User: The site on the antirestriction protein ArdA, from Lactobacillaceae, mixes greasy and aromatic side chains with acidic ones. How does a minibinder cover the nonpolar surface without stranding those charges away from water?

The target sequence is: METVRVFIVNLGYYNQGKTTGKWFTPPLYPDAIAEQLELKNDSEEYAIHDYEAPFEIDRFDSIDEINRKYAALERLEEYDFGADVSALIGEWFRDIEELAENAEDIVIYKGVSDMAELAQDAVESGAIFGDLPDQVIAYLDFEALGRDIEIEGNYLVTNSAIYEYAN

The starting binder is: MSFEEFFEEFKRFAFLIGVKLGYLKPGDKFTYEDFERLFYRYFKNAEINERFIKYFEEKEGNQ

Predicted structure:
Amino acid sequence: METVRVFIVNLGYYNQGKTTGKWFTPPLYPDAIAEQLELKNDSEEYAIHDYEAPFEIDRFDSIDEINRKYAALERLEEYDFGADVSALIGEWFRDIEELAENAEDIVIYKGVSDMAELAQDAVESGAIFGDLPDQVIAYLDFEALGRDIEIEGNYLVTNSAIYEYAN
Amino acid sequence: MSFEEFFEEFKRFAFLIGVKLGYLKPGDKFTYEDFERLFYRYFKNAEINERFIKYFEEKEGNQ
Repeated sequence: METVRVFIVNLGYYNQGKTTGKWFTPPLYPDAIAEQLELKNDSEEYAIHDYEAPFEIDRFDSIDEINRKYAALERLEEYDFGADVSALIGEWFRDIEELAENAEDIVIYKGVSDMAELAQDAVESGAIFGDLPDQVIAYLDFEALGRDIEIEGNYLVTNSAIYEYAN
Repeated sequence: MSFEEFFEEFKRFAFLIGVKLGYLKPGDKFTYEDFERLFYRYFKNAEINERFIKYFEEKEGNQ
């Protein structure tokens, strides 16, 4: 699972010129964070000043919001997205929670580098048109077929895989 | 395989491509224009394409 950590700052101290930020790893525990950042009451403010994650974290995300995003990343471990989580979010979704809600609708094509190869594998395996005679397959222009499959569908090509989103 | 058998496989395949890529719907009439468009677009052998188009025209009565 990809690394997730957040740098949280006590804004009261920061506005006084003090350095009080600390790194935290989800799941985040509000009471522990308040203690470590010396937040003296429930109304004292904090902010996210830096982070490492395969998804966006806003400066004023709540602890609950960060924990929900982290839980979404944990759910995505069931899927073979590898290092492409951020690319999938950027292509089709608003955030990691939406990706996690729709991950079952994403088809992953491994071992192909472009749409022509994907089209050829799909035809030869019988996945797209069923069993075809070798004589028919031999005359196909897979560059043209792959291009038009991509145009008529919803595909993302990465260095690792090709993804299809059916919705 | 005879040429007629080979032609029927190509005709079936051209229809499947047309449906898959949105040019046709299941149940649509498969016209000579549909066949010509699909063959020139997705087949890379001009000689075999000419034979199929000519055969299809003769079979459909478009002479």

Expert: It needs nonpolar groups that fit, while leaving the carboxylates either water or a polar partner. All structures and binding effects here are computed by a model that predicts and assesses complexes, and none is measured. Each design is compared with the reference, meaning the best design so far. Replacements are always in the binder, and residues numbered above 100 belong to the target.

User: What does L21F, in the first helix, do?

Expert: This design is predicted to bind more tightly, and it becomes the reference. Leu21 lies against the target's Asp148 and Ile149. Phenylalanine keeps both and also reaches Leu145 and Glu152, so its broader ring probably covers this target helix better.

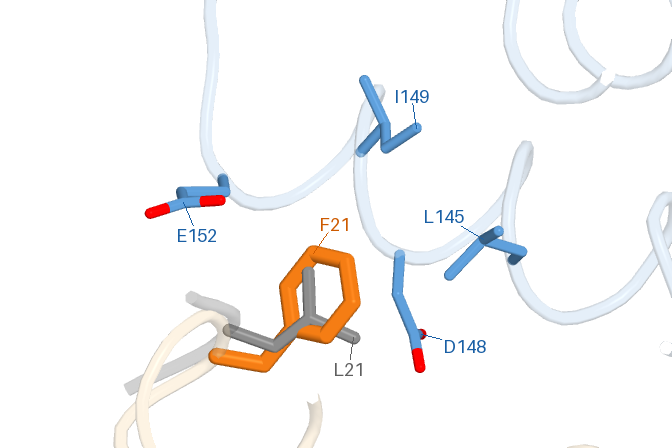
L21F, with the old side chain in gray, the new one in orange, and target residues Leu145, Asp148, Ile149 and Glu152 in blue. These views use one predicted model apiece and draw its polar contacts as dashes; the discussion ignores those that don't recur across predictions.

User: And I17Y, a turn earlier in that helix?

Expert: It is predicted to bind far more weakly, so Ile17 stays. Isoleucine rests on the target's Phe129, whereas the tyrosine design cannot be placed reliably on the target. A long ring with a polar tip may not fit this nonpolar spot, though there are no trustworthy new contacts to confirm that.

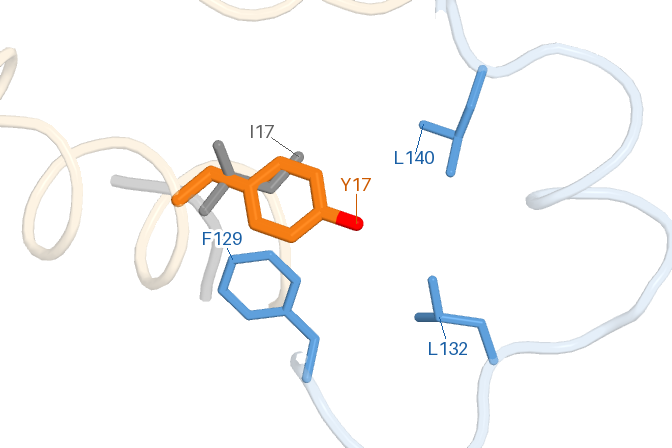
I17Y, with target residues Phe129, Leu132 and Leu140.

User: What about adding a hydroxyl with F13Y, also in the first helix?

Expert: Predicted binding is about the same, and the reference keeps Phe13. That ring touches the target's Phe129, Leu132, Val136 and Leu140. Tyrosine retains Leu132 and Val136 but trades the others for Pro133, an exchange that seems to bring no net benefit.

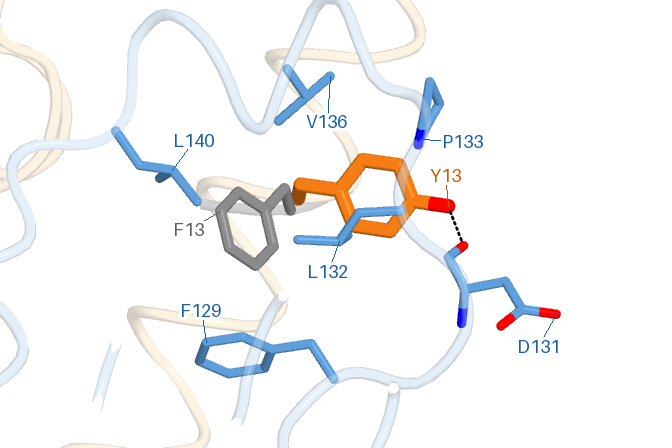
F13Y, with target residues including Phe129, Leu132, Pro133, Val136 and Leu140.

User: How does Y42N in the second helix fare?

Expert: The model has it binding much more weakly, and it is dropped. Tyr42 lies across the target's Ala144, Leu145 and Asp148, hydrogen bonds to Asp148, and pairs its backbone with that of Asp141. With asparagine, no dependable bound arrangement emerges. A short amide can hydrogen bond, but presumably lacks the ring's reach and packing surface.

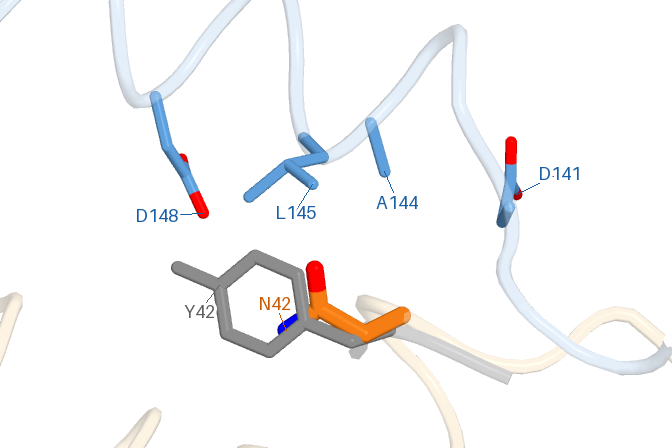
Y42N, with target residues Asp141, Ala144, Leu145 and Asp148.

User: What happens with K44Y, in the loop after that helix?

Expert: The design is expected to bind more weakly, so Lys44 remains. Both residues make a backbone hydrogen bond with the target's Tyr139 and touch Asp141, but tyrosine loses the contact with Leu140. A flexible, positive side chain may also be a better neighbor for acidic Asp141.

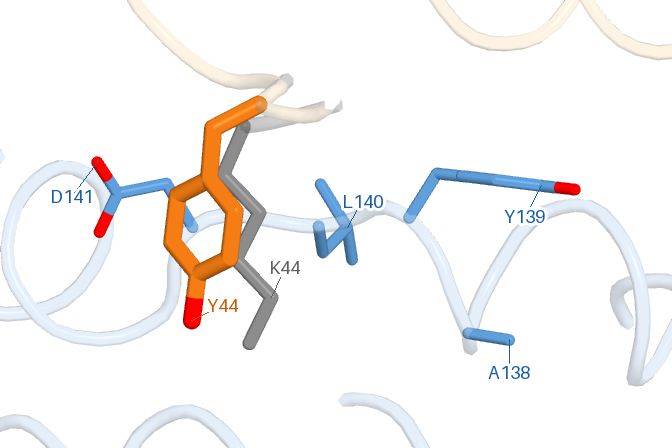
K44Y, with target residues Ala138, Tyr139, Leu140 and Asp141.

User: And F10V, back in the first helix?

Expert: This one is predicted to bind more tightly, and F10V joins L21F in the reference. Phe10 contacts the target's Val136 and Tyr139, while valine touches only Val136. Losing a contact does not explain the gain, although a smaller side chain might let its neighbors settle more comfortably.

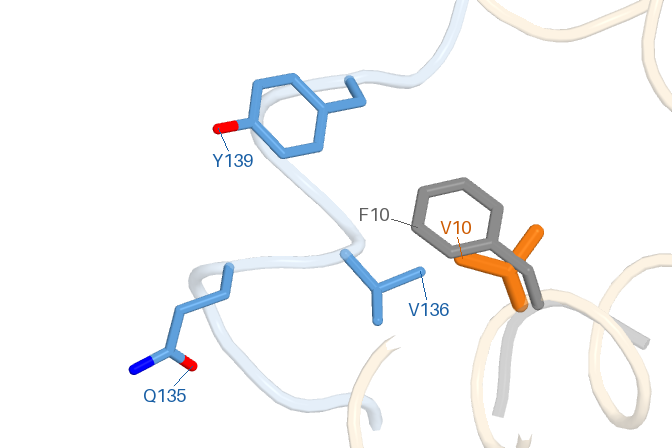
F10V, with target residues Gln135, Val136 and Tyr139.

User: What does M1R do at the binder's amino terminus?

Expert: With arginine, the binder is predicted to bind more weakly, so Met1 is kept. Methionine sits against the target's Pro133, but arginine only grazes Pro133 and Gln135. Elsewhere, binder Asn49 gains hydrogen bonds to target Tyr139, while binder Phe6 loses its packing on that residue. The new polar contacts apparently fail to repay the lost nonpolar ones.

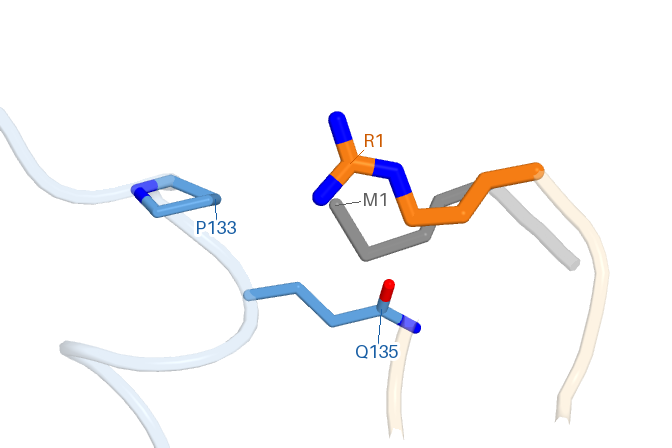
M1R, with target residues Pro133 and Gln135.

User: What if position 42 takes a leucine, Y42L?

Expert: It is predicted to bind far more weakly, and Tyr42 stays. The backbone hydrogen bond with the target's Asp141 survives, but the packing on Ala144, Leu145 and Asp148 disappears, along with the hydrogen bond to Asp148. Binder Phe43 picks up target Val136 without rescuing the design. Together with Y42N, this suggests that neither a short polar group nor a greasy one can stand in for tyrosine's ring and hydroxyl.

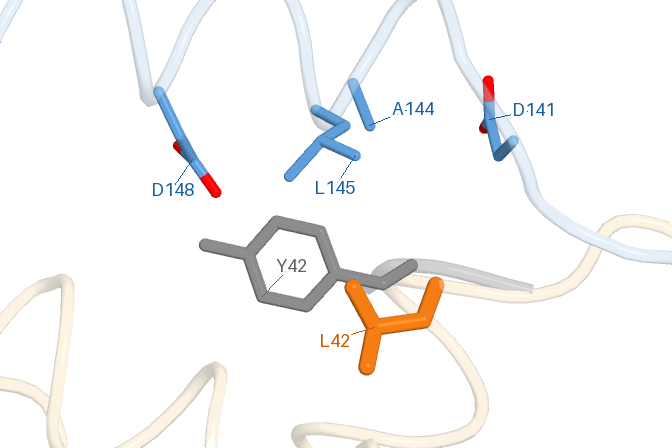
Y42L, with target residues Asp141, Ala144, Leu145 and Asp148.

User: How about a larger ring at position 21, F21W?

Expert: Weaker binding is predicted, leaving Phe21 in place. In this comparison phenylalanine touches the target's Leu145, Asp148 and Ile149, while tryptophan touches Asp148, Ile149 and Glu152. Giving up a leucine for a glutamate is plausibly a poor trade for a largely nonpolar ring.

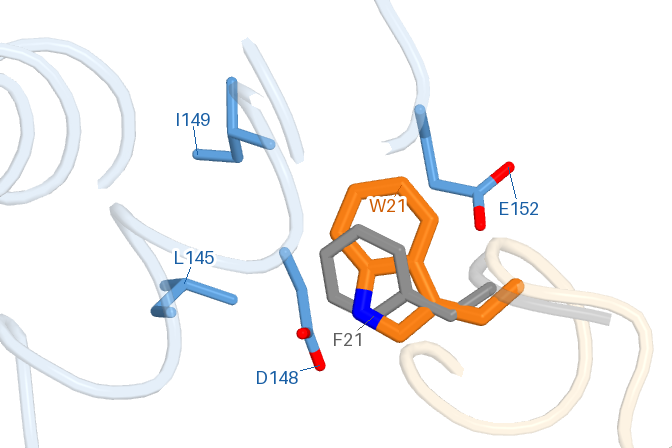
F21W, with target residues Leu145, Asp148, Ile149 and Glu152.

User: What comes of cutting position 13 down to a methyl group, F13A?

Expert: The alanine design is predicted to bind more tightly and becomes the reference, carrying L21F and F10V with it. Phe13 reaches the target's Phe129, Leu132 and Leu140, whereas alanine meets only Leu132. The contacts alone do not account for this. Since phenylalanine and tyrosine fare alike, one possibility is that a rigid ring here crowds the interface.

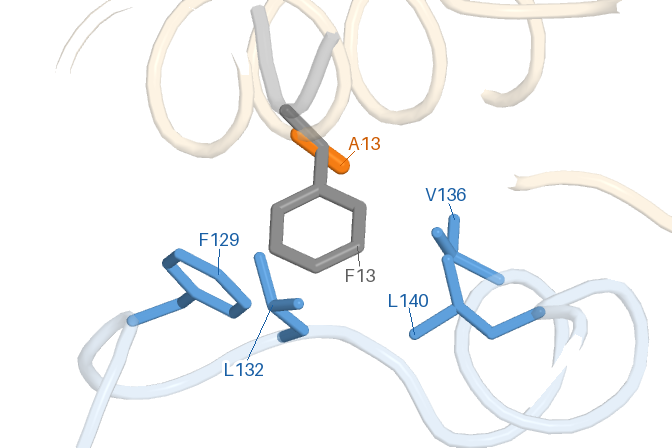
F13A, with target residues Phe129, Leu132, Val136 and Leu140.

User: And F39L, in the second helix?

Expert: That design is computed to bind much more weakly and is set aside. Phe39 has no lasting contact with the target, yet with leucine the binder's placement becomes uncertain. The ring may support the binder's own fold, perhaps positioning the nearby Tyr42, but that is an inference.

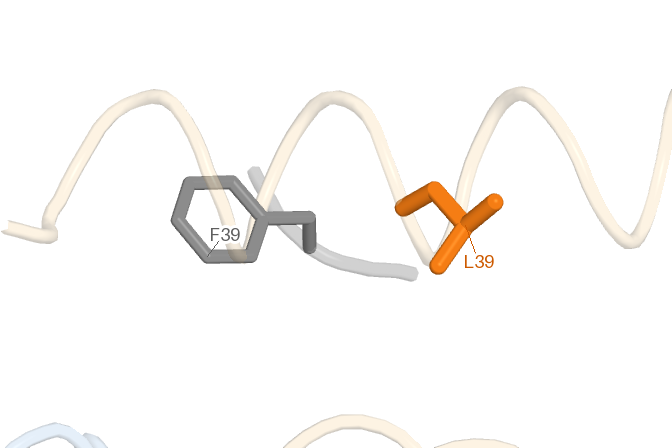
F39L laid onto the reference's pose, with no target residue close enough to be drawn.

User: What about F30M, in the loop between the first two helices?

Expert: There is little change in predicted binding, and Phe30 is retained. Neither side chain keeps up a contact with the target. Binder Arg41 comes close to the target's similarly charged Arg147, with no evident net cost.

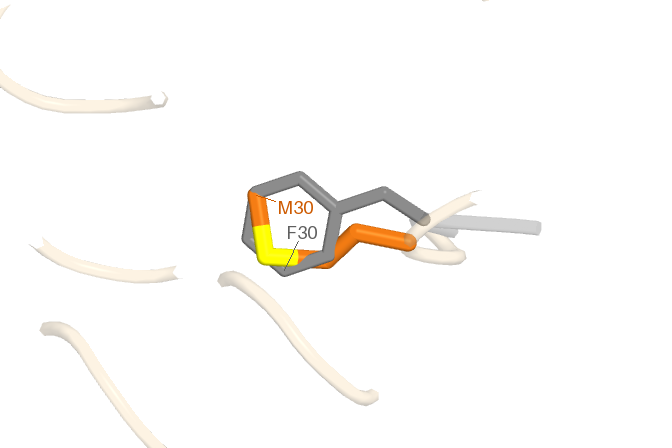
F30M, with no target residue near enough to appear.

User: Does F15K, in the first helix, change anything?

Expert: It is predicted to bind about as well as the reference, which stays unchanged. Neither phenylalanine nor lysine steadily engages the target. The position probably has enough access to water to accommodate a charge.

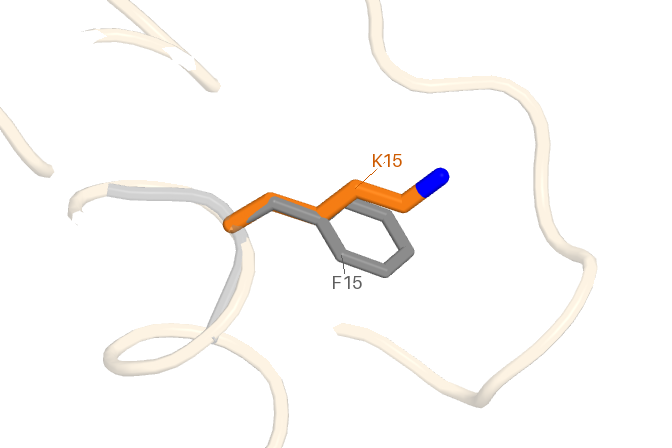
F15K, with no target residue within drawing range.

User: How does a medium-sized side chain at position 13 do, with A13L?

Expert: The two designs are about level in predicted binding, so Ala13 stays. Leucine adds the target's Phe129 and Leu140 to the Leu132 contact. Meanwhile, binder Glu9 gains target Val136 and binder Ile17 loses target Leu145, so gains and losses may cancel. Leucine reaches the same residues as phenylalanine, which hints that the ring's drawback lies in its shape or bulk.

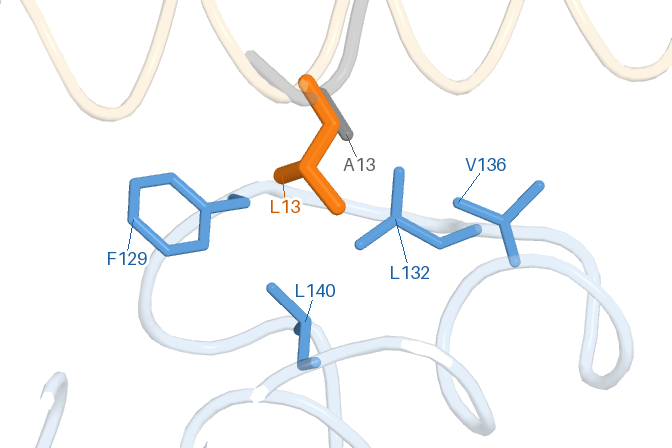
A13L, with target residues Phe129, Leu132, Val136 and Leu140.

User: And I48L, in the third helix?

Expert: Modelled binding hardly moves, and the reference keeps Ile48. Both isomers lean on the target's Tyr139, which seems indifferent to where the side chain branches. Binder Arg41 again approaches target Arg147.

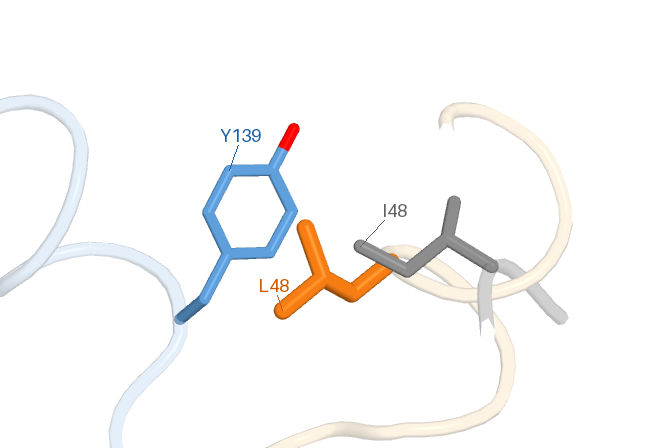
I48L, with target residue Tyr139.

User: What does removing a charge from the first helix with R12Q do?

Expert: The prediction is for similar binding, and Arg12 remains. Arginine hydrogen bonds to the backbone of the target's Asp131, while glutamine finds no regular partner there. Binder Lys44 also loses its packing against target Asp141. The arginine's bond may be worth little because water can satisfy the same groups.

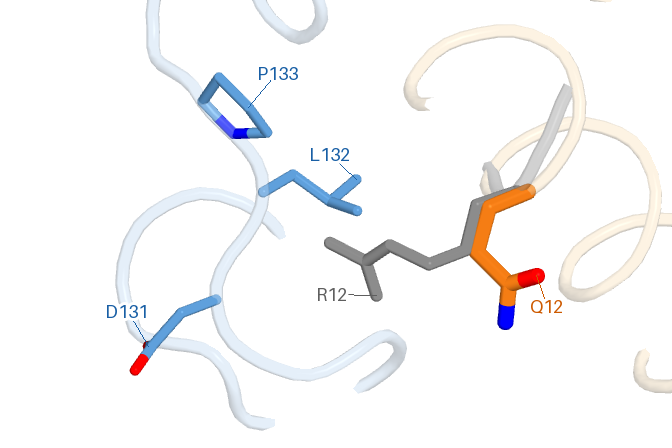
R12Q, with target residues Asp131, Leu132 and Pro133.

User: What happens if position 21 returns to leucine, F21L?

Expert: It is predicted to bind about equally well, so the reference keeps Phe21. Leucine holds on to the target's Asp148 and Ile149 and gives up Leu145 and Glu152. That reverses the contact gain of L21F without a matching penalty. The binder now carries Val10 and Ala13, so the ring's benefit may depend on its surroundings, though the contacts do not settle this.

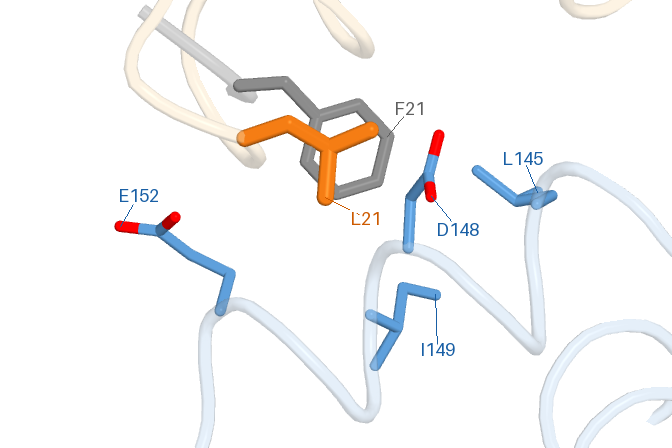
F21L, with target residues Leu145, Asp148, Ile149 and Glu152.

User: And the neighboring replacement, K20Y?

Expert: Expected binding is essentially unchanged, and Lys20 stays. Lysine and tyrosine both lie against the target's Ile128 and Phe129. Lysine's hydrocarbon stem probably supplies the same kind of surface as the ring, with its charge mattering little.

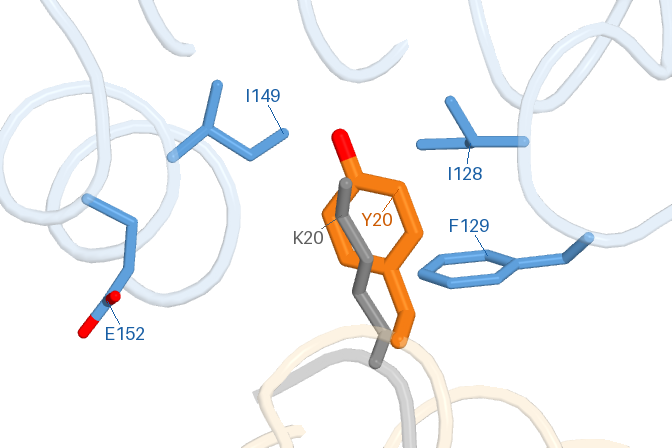
K20Y, with target residues Ile128, Phe129, Ile149 and Glu152.

User: Which design ranks highest overall?

Expert: The one carrying F10V, F13A and L21F. It is predicted to bind far more tightly than the starting binder, and its interface is modelled with confidence.

Its sequence is: MSFEEFFEEVKRAAFLIGVKFGYLKPGDKFTYEDFERLFYRYFKNAEINERFIKYFEEKEGNQ

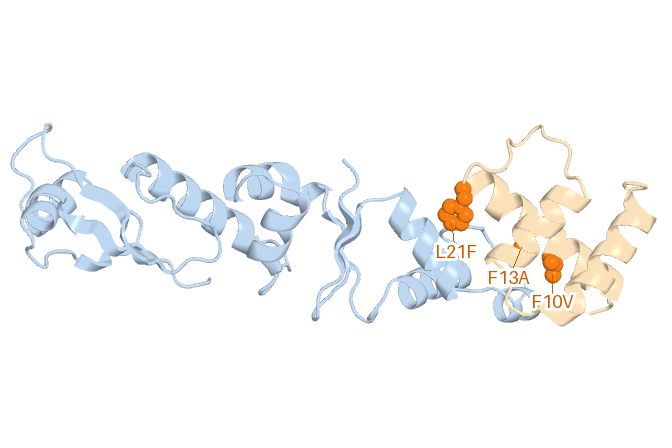
The whole final complex, with the target in pale blue, the binder in pale orange, and the side chains from F10V, F13A and L21F as orange spheres.

User: So what does this target want from a binder?

Expert: The predictions favor a mostly nonpolar face with well-placed polar partners. Binder Tyr42 is the clearest anchor, packing along a target helix while hydrogen bonding to Asp148, which also forms a salt bridge with binder Arg41. In the following loop, Phe43 covers target Tyr139 and Leu140, and Lys44 hydrogen bonds to the target's backbone. Binder Phe6 and Ile48 also meet Tyr139, while Leu16, Ile17 and Lys20 gather around target Phe129. Of these, Phe6, Leu16, Arg41 and Phe43 are never replaced, so their importance rests on contacts alone.

Along the first helix, fit seems to count for more than size. The predictions favor valine over phenylalanine at 10, alanine or leucine at 13, and phenylalanine at 21, although leucine matches it once 10 and 13 are small. Positions 12, 15, 20, 30 and 48 tolerate the replacement tried at each.

The changes to avoid most are tyrosine at 17, asparagine or leucine at 42, and leucine at 39, even though Phe39 has no steady hold on the target. Tryptophan at 21, tyrosine at 44 and arginine at 1 carry smaller but clear predicted costs.